# Side-chain swaps in a minibinder against a HicB-like antitoxin

The target is a HicB-like antitoxin domain-containing protein from Alphaproteobacteria: MAYYIALIHKEPDSGFGVSFPDVPGVTTVADTLDEAMSEAANALGFAFEDWNGERPAPRTLDALRQDPVFLDLSTDAVVAAVTPAPGMADAA

The starting design is a 92-residue helical minibinder: MSEDEKRLLILLYKIHDILKEMYKYRDDKEKIEELKEEIREIEEERKEIRSSSQYSRIVRLNINSSLKVDGKLYAVFIHDLEKAIEEMEKLQ

Computed backbone of the complex, before any changes:
């Protein structure tokens, strides 16, 4: 089953930055939260279209909350569940 | 490691260096615009790489609106990229 926990960070002078604790290297930035959620699903879908081998196993939110690194990173972040979008065309 | 994966790893090192420079020069608007242009060039090269690599679309920086990165978001993205580089190096 296929959702991954995402963290969305926003600073006063930044866009909304998305990262995935269980899928390192999949990140994006968008101007609005709605765009950030859409881009998160697209980015994850694109990564998995080209994935060589077994996909990373997602941890549940309860499991992530046992990880002190996650607790630190998630402070003041939006925590969201993201499902990879179906094969999307390459976008900017 | 395939030749395409080696090329992608080189691009990840370059993006990592650029993100660290963006943090260092974050108050210098002219330098930031130069660094954003370097990222655009790297993203175009990444799109040309045909690869089964899990990292072919991993760093998605929206040049037009989403390269507003500041504060904790730099640290989050730099850390995430370091983890992605570590994972890709293990494939060697």
């Amino acid at each position: 089953m296929a959702y991954y926990i995402a963290l969305i960070h926003k600073e006063p002078d930044s866009g909304f930055g998305v990262s995935f604790p269980d899928v390192p290297g999949v990140t994006t930035v968008a101007d609005t939260l709605d765009e950030a959620m859409s881009e998160a699903a697209n980015a994850l879908g694109f990564a998995f279209e080209d994935w060589n081998g077994e996909r990373p196993a997602p941890r549940t939110l309860d499991a992530l909350r046992q990880d002190p690194v996650f607790l630190d990173l998630s402070t003041d972040a939006v925590v969201a569940a993201v499902t990879p979008a179906p094969g999307m065309a390459d976008a900017a | 490691m395939s030749e395409d994966e080696k090329r992608l790893l080189i691009l990840l090192y370059k993006i990592h260096d650029i993100l660290k420079e963006m943090y260092k020069y974050r108050d210098d608007k002219e330098k930031i615009e130069e660094l954003k242009e370097e990222i655009r060039e790297i993203e175009e090269e990444r799109k040309e790489i045909r690869s089964s690599s899990q990292y072919s679309r991993i760093v998605r920086l929206n040049i037009n609106s989403s390269l507003k990165v500041d504060g904790k978001l730099y640290a989050v993205f730099i850390h995430d990229l370091e983890k992605a580089i570590e994972e890709m190096e293990k494939l060697q």

The site spans a set of target strands (H9, G17 to S19, V26 to V29) and a helix that carries nonpolar A43, F46 and A47, followed by acidic E49 and D50. Target loops contribute E11, D13, S14 and G15, along with P24, G25, W51 and N52. At the start, the binder's fourth helix lies against the strands and P24, while its third helix reaches the target helix.

All structures and changes in binding described here come from computation, with no experimental measurement. Each mutant carries one swap in the binder and is compared with the parent, the best design so far. A swap is carried forward only if it is predicted to improve binding.

Mutant 1. I58→M is predicted to impair binding. Both isoleucine and methionine at this third-helix position only graze target G25. The visible losses lie elsewhere, in the backbone hydrogen bonds from binder S53 to target D50 and from binder K68 to target G15. The longer, more flexible side chain may alter how the helix sits.

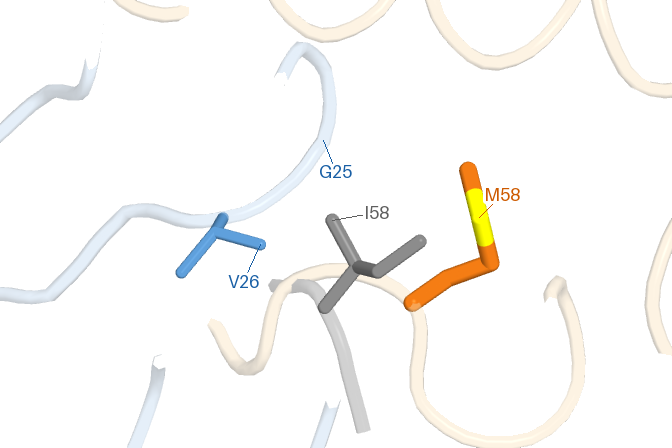
Binder I58→M near target G25 and V26, with the old side chain in gray, the new one in orange and target residues in blue. These views use one predicted model apiece and draw its polar contacts as dashes; only those that persist from model to model count as bonds in the text.

Mutant 2. Y55→I is also predicted to impair binding. Binder Y55, in the third helix, has no consistent contact with the target, yet the mutant cannot be placed reliably. The ring might support the binder's own fold, but the interface contacts offer no explanation.

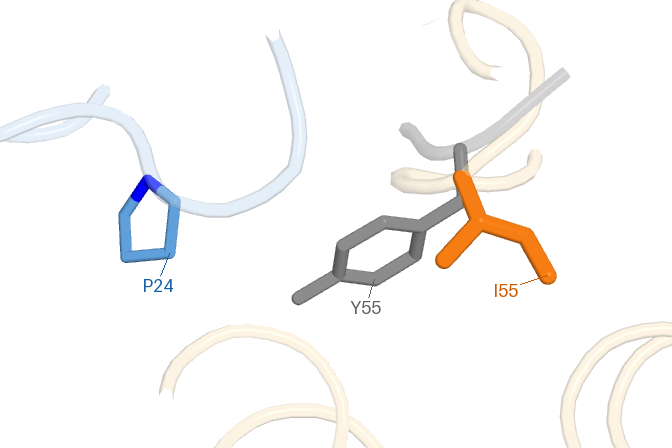
Binder Y55→I, shown with target P24.

Mutant 3. With I58→K, binding is predicted to be severely impaired. The parent's light touch on target G25 gives way to an uncertain binding arrangement. Lysine fares worse than methionine, which suggests that a charge is especially hard to accommodate here.

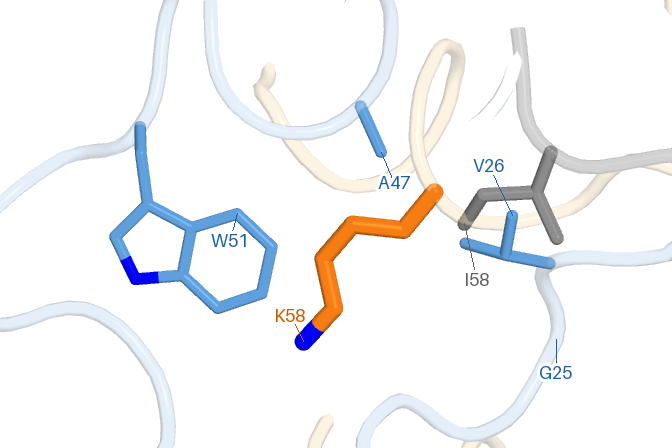
Binder I58→K, with target G25, V26, A47 and W51.

Mutant 4. For K47→R, the prediction is impaired binding. This second-helix position keeps its positive charge, and neither side chain holds a contact with the target. The backbone hydrogen bond between binder S53 and target D50 disappears, with no evident link to the swap.

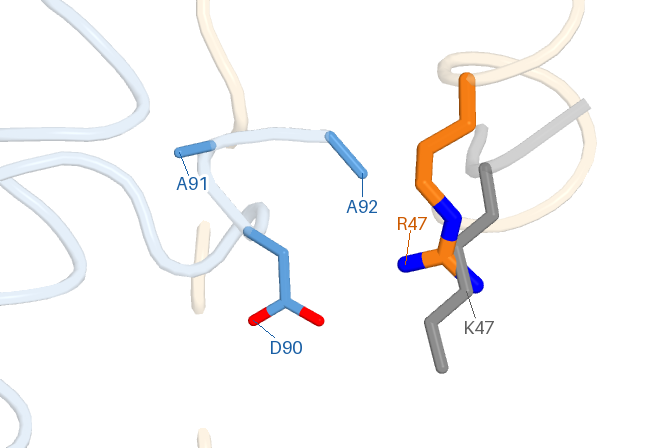
Binder K47→R, shown with target D90, A91 and A92.

Mutant 5. K68→E is predicted to impair binding. In the parent, this third-helix lysine rests against target S14 and shares a backbone hydrogen bond with G15. The mutant has no dependable placement. One plausible cause is that the swap brings a negative charge toward a target loop already carrying E11 and D13.

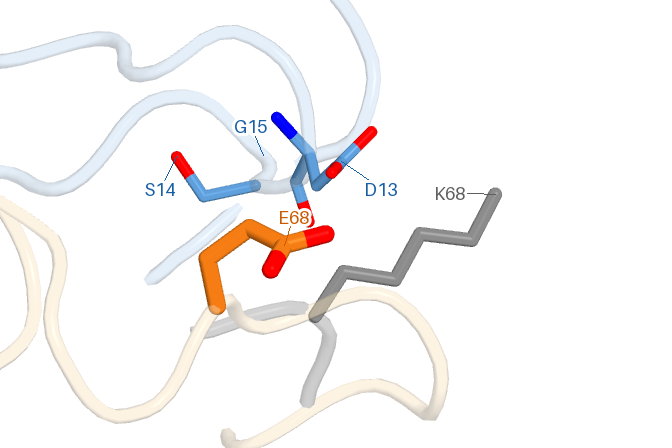
Binder K68→E near target D13, S14 and G15, with the mutant laid onto the parent's pose.

Mutant 6. L73→Y impairs predicted binding. The binder's leucine, in the fourth helix, lies over target G17. Tyrosine also reaches target V18 and T27 and hydrogen bonds to the latter, but the binder shifts. Binder R60 gains a salt bridge to target D50, while binder V76 leaves target H9 and binder S53 loses its bond to D50. The larger ring may fit only by displacing other useful contacts.

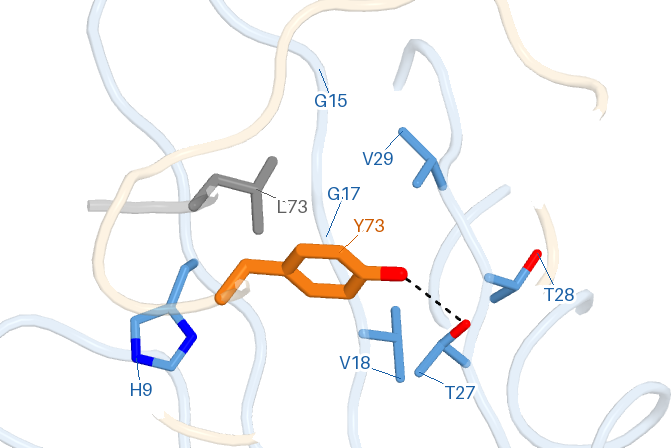
Binder L73→Y among target H9, G17, V18, T27 and V29.

Mutant 7. The swap S66→D is expected to impair binding. The third-helix serine just brushes target D31, and with aspartate the complex is no longer modelled with confidence. Repulsion between neighboring carboxylates is a reasonable inference.

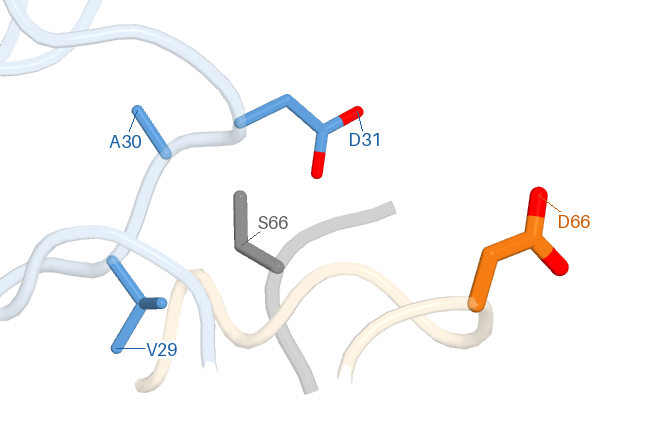
Binder S66→D near target V29, A30 and D31, with the mutant laid onto the parent's pose.

Mutant 8. I58→V is predicted to impair binding. The shorter side chain loses its slight contact with target G25. Binder L67 now meets target D31 and binder L73 meets target H9, but binder S53 loses its bond to target D50. Since methionine, lysine and valine all fall short, position 58 seems to favor isoleucine's particular size and nonpolar, branched shape.

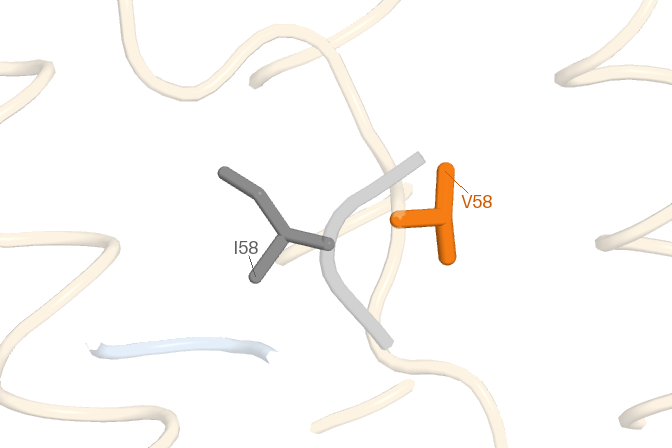
Binder I58→V, with the parent laid onto the new pose and no target residue close enough to draw.

Mutant 9. R60→E is predicted to improve binding greatly. Arginine in the third helix lies against target A43 and F46, whereas glutamate touches only F46, and the binder settles differently. Binder S52 now hydrogen bonds to target D50, and binder Q54 bonds to the backbone of target D50 and N52. Binder S53 gives up its bond to D50, and binder K68 leaves target S14 and G15. Glutamate forms no salt bridge with the target, so the gain probably comes from the new seating. This mutant becomes the parent.

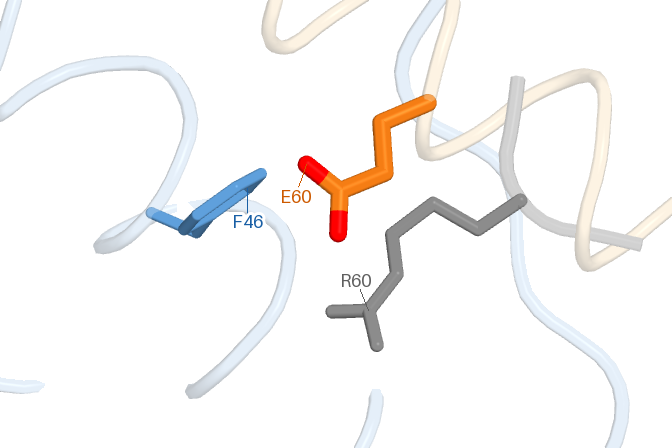
Binder R60→E beside target F46, with the previous parent laid onto the new pose.

Mutant 10. With D70→S, predicted binding improves. The aspartate, in the loop between the third and fourth helices, rests against target S14. Serine instead hydrogen bonds to the backbone of target D13, and a small, neutral, polar residue likely suits this acidic loop better. Elsewhere, binder S52 gains a backbone hydrogen bond to target N52, and binder K72 loses contact with target E11. The parent now carries R60→E/D70→S.

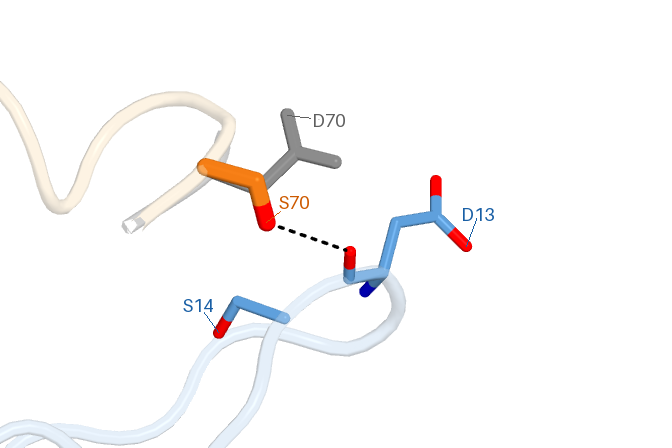
Binder D70→S beside target D13 and S14.

Mutant 11. S52→K leaves predicted binding essentially unchanged. This loop position loses its hydrogen bond to target D50 but keeps its backbone bond to target N52. The serine hydroxyl may be dispensable, or lysine's attraction to the acidic surroundings may offset its loss. The parent keeps serine.

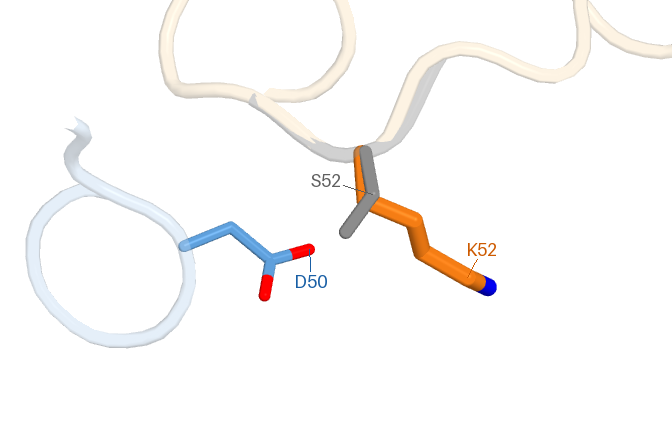
Binder S52→K next to target D50.

Mutant 12. L61→K is predicted to impair binding sharply. From the third helix, leucine covers a nonpolar patch formed by target V26, A43 and F46. Lysine lies against target T27 instead, and binder S52 and Q54 lose their hydrogen bonds to target D50. A charged tip is presumably too costly to bury in that patch.

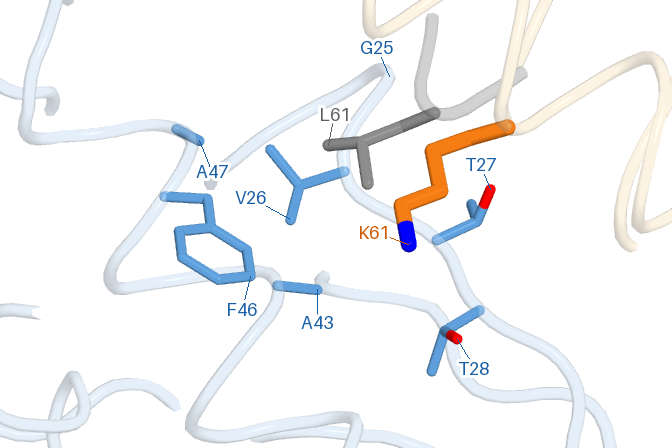
Binder L61→K among target V26, T27, A43 and F46.

Mutant 13. For R57→I, a large impairment of binding is predicted. This third-helix arginine forms salt bridges with target E49 and D50, lies along F46 and A47, and hydrogen bonds to the F46 backbone. Isoleucine merely skims target G25, and the binder moves, losing the bonds from its S52 and Q54 to target D50. Arginine's reach and positive charge appear to anchor the binder at the acidic end of the target helix.

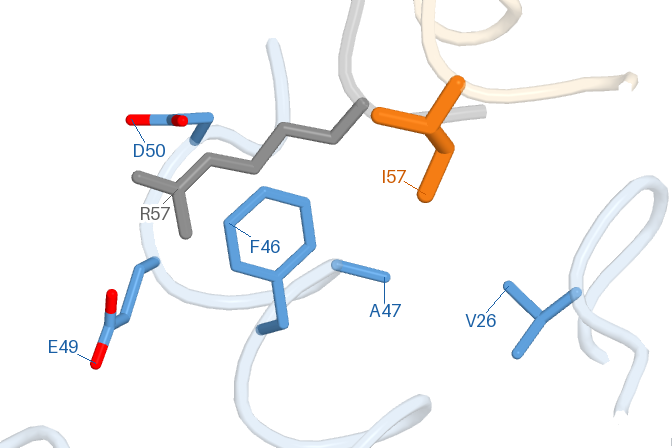
Binder R57→I, with target F46, A47, E49 and D50.

Mutant 14. V76→I makes no appreciable difference to predicted binding. Either side chain at this fourth-helix position rests on target H9, and the other contacts hold. There seems to be room for the extra carbon but little to gain from it, so valine stays.

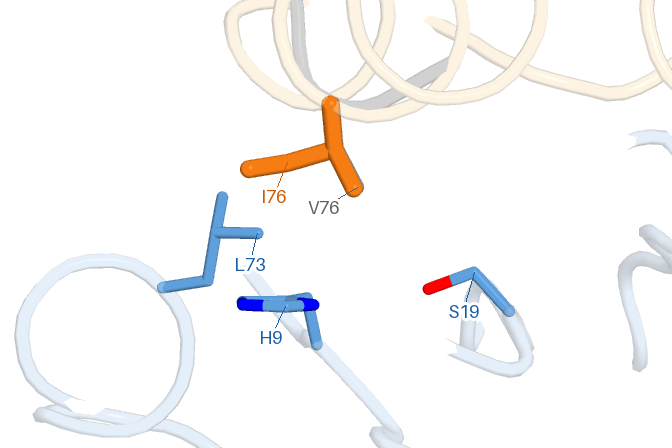
Binder V76→I near the target's H9, S19 and L73.

Mutant 15. D80→N is predicted to impair binding. The fourth-helix aspartate fits against target P24 and T27 and hydrogen bonds to the G25 backbone. Asparagine keeps the bond but loses the packing. Although binder V69 gains contact with target V29, binder L61 parts from target A43 and binder S65 from target T27. The two side chains are similar in size, so the carboxylate may help set the local geometry.

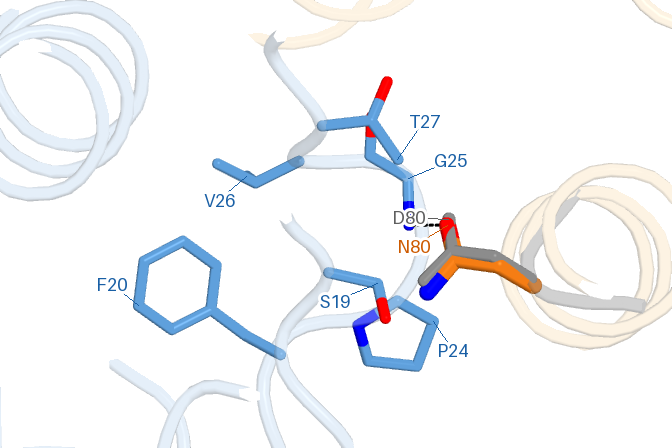
Binder D80→N near target P24, G25 and T27.

Mutant 16. The swap Q54→K impairs computed binding. Near the start of the third helix, both residues touch target W51 and share a backbone hydrogen bond with D50. Lysine, however, lacks glutamine's bond to the backbone of target N52, and binder S52 loses its own bond to N52. The neutral amide seems better suited to securing this target loop.

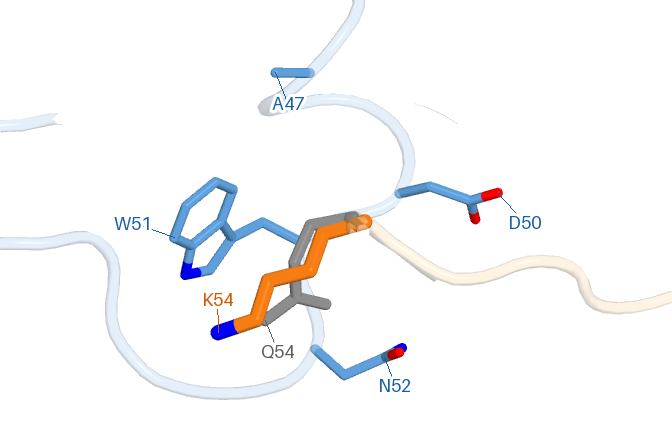
Binder Q54→K beside target D50, W51 and N52.

Mutant 17. L61→H is predicted to impair binding severely. Histidine keeps leucine's contacts with target V26 and A43 and adds hydrogen bonds to T27, but it loses F46. Binder S52 and Q54 again let go of target D50. Taken with the lysine mutant, this suggests that position 61 needs a nonpolar side chain against F46, and that new hydrogen bonds are a poor substitute.

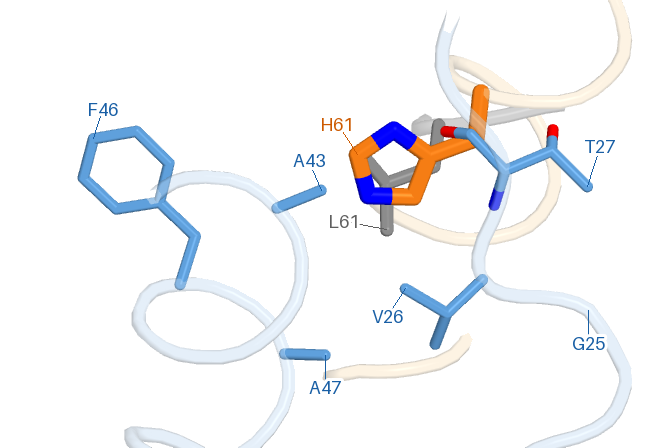
Binder L61→H among target V26, T27, A43 and F46.

Mutant 18. With E60→H, binding is expected to be greatly impaired. Glutamate rests on target F46, while histidine meets target V26 and A47 and forms backbone hydrogen bonds with G25 and T27. The binder shifts, breaking the bonds from its S52 and Q54 to target D50. Those bonds are also absent with arginine, so glutamate probably helps by favoring the seating that allows them.

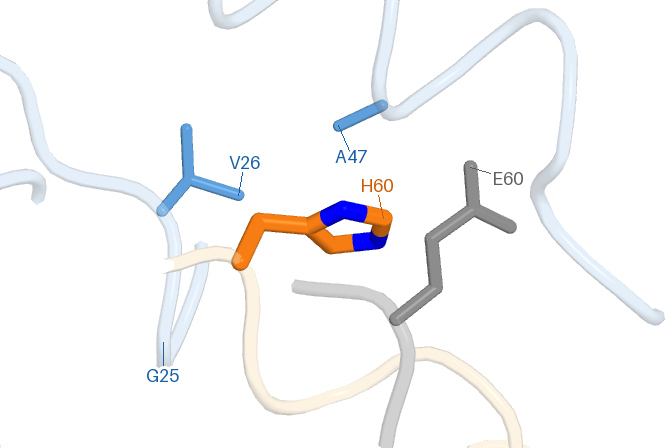
Binder E60→H near target G25, V26 and A47, with the parent laid onto the new pose.

The best design carries R60→E/D70→S. Its interface is modelled with confidence, and it is predicted to bind far better than the starting design.

Final sequence: MSEDEKRLLILLYKIHDILKEMYKYRDDKEKIEELKEEIREIEEERKEIRSSSQYSRIVELNINSSLKVSGKLYAVFIHDLEKAIEEMEKLQ

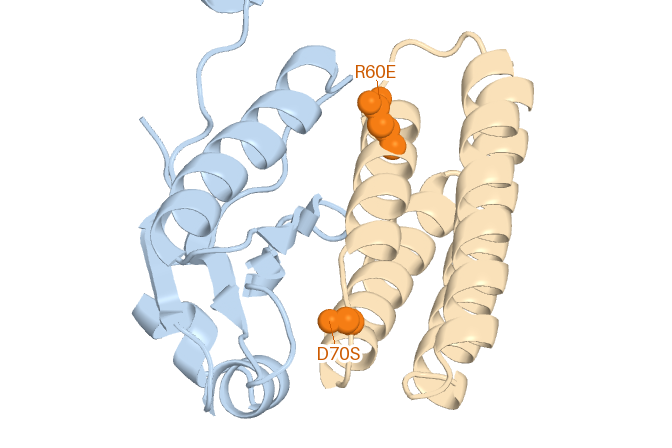
The whole final complex, with the target in pale blue, the binder in pale orange and the side chains changed by R60→E/D70→S as orange spheres.

Against this target, the predictions favor a binder whose third helix matches both the nonpolar face and the acidic end of the target helix. Binder position 61 calls for leucine against target V26, A43 and F46, and position 57 for arginine reaching target E49 and D50. Glutamate at binder position 60 appears to set the pose, and glutamine at 54 secures the backbone of target D50 and N52. Isoleucine is preferred at binder position 58, at least in the starting pose.

Along the rest of the site, the predictions favor serine at binder position 70 beside target D13, leucine over tyrosine at 73, and aspartate at 80 against target P24, G25 and T27. Binder F77 covers target G17, T27 and V29, though no swap tests it. Binder positions 52 and 76 tolerate lysine and isoleucine, respectively.

The predictions disfavor charged or polar residues on the nonpolar patch, loss of the arginine anchor, and acidic side chains near target D13 or D31. New contacts also offer little predicted benefit when they come at the cost of the hydrogen bonds around target D50 and N52.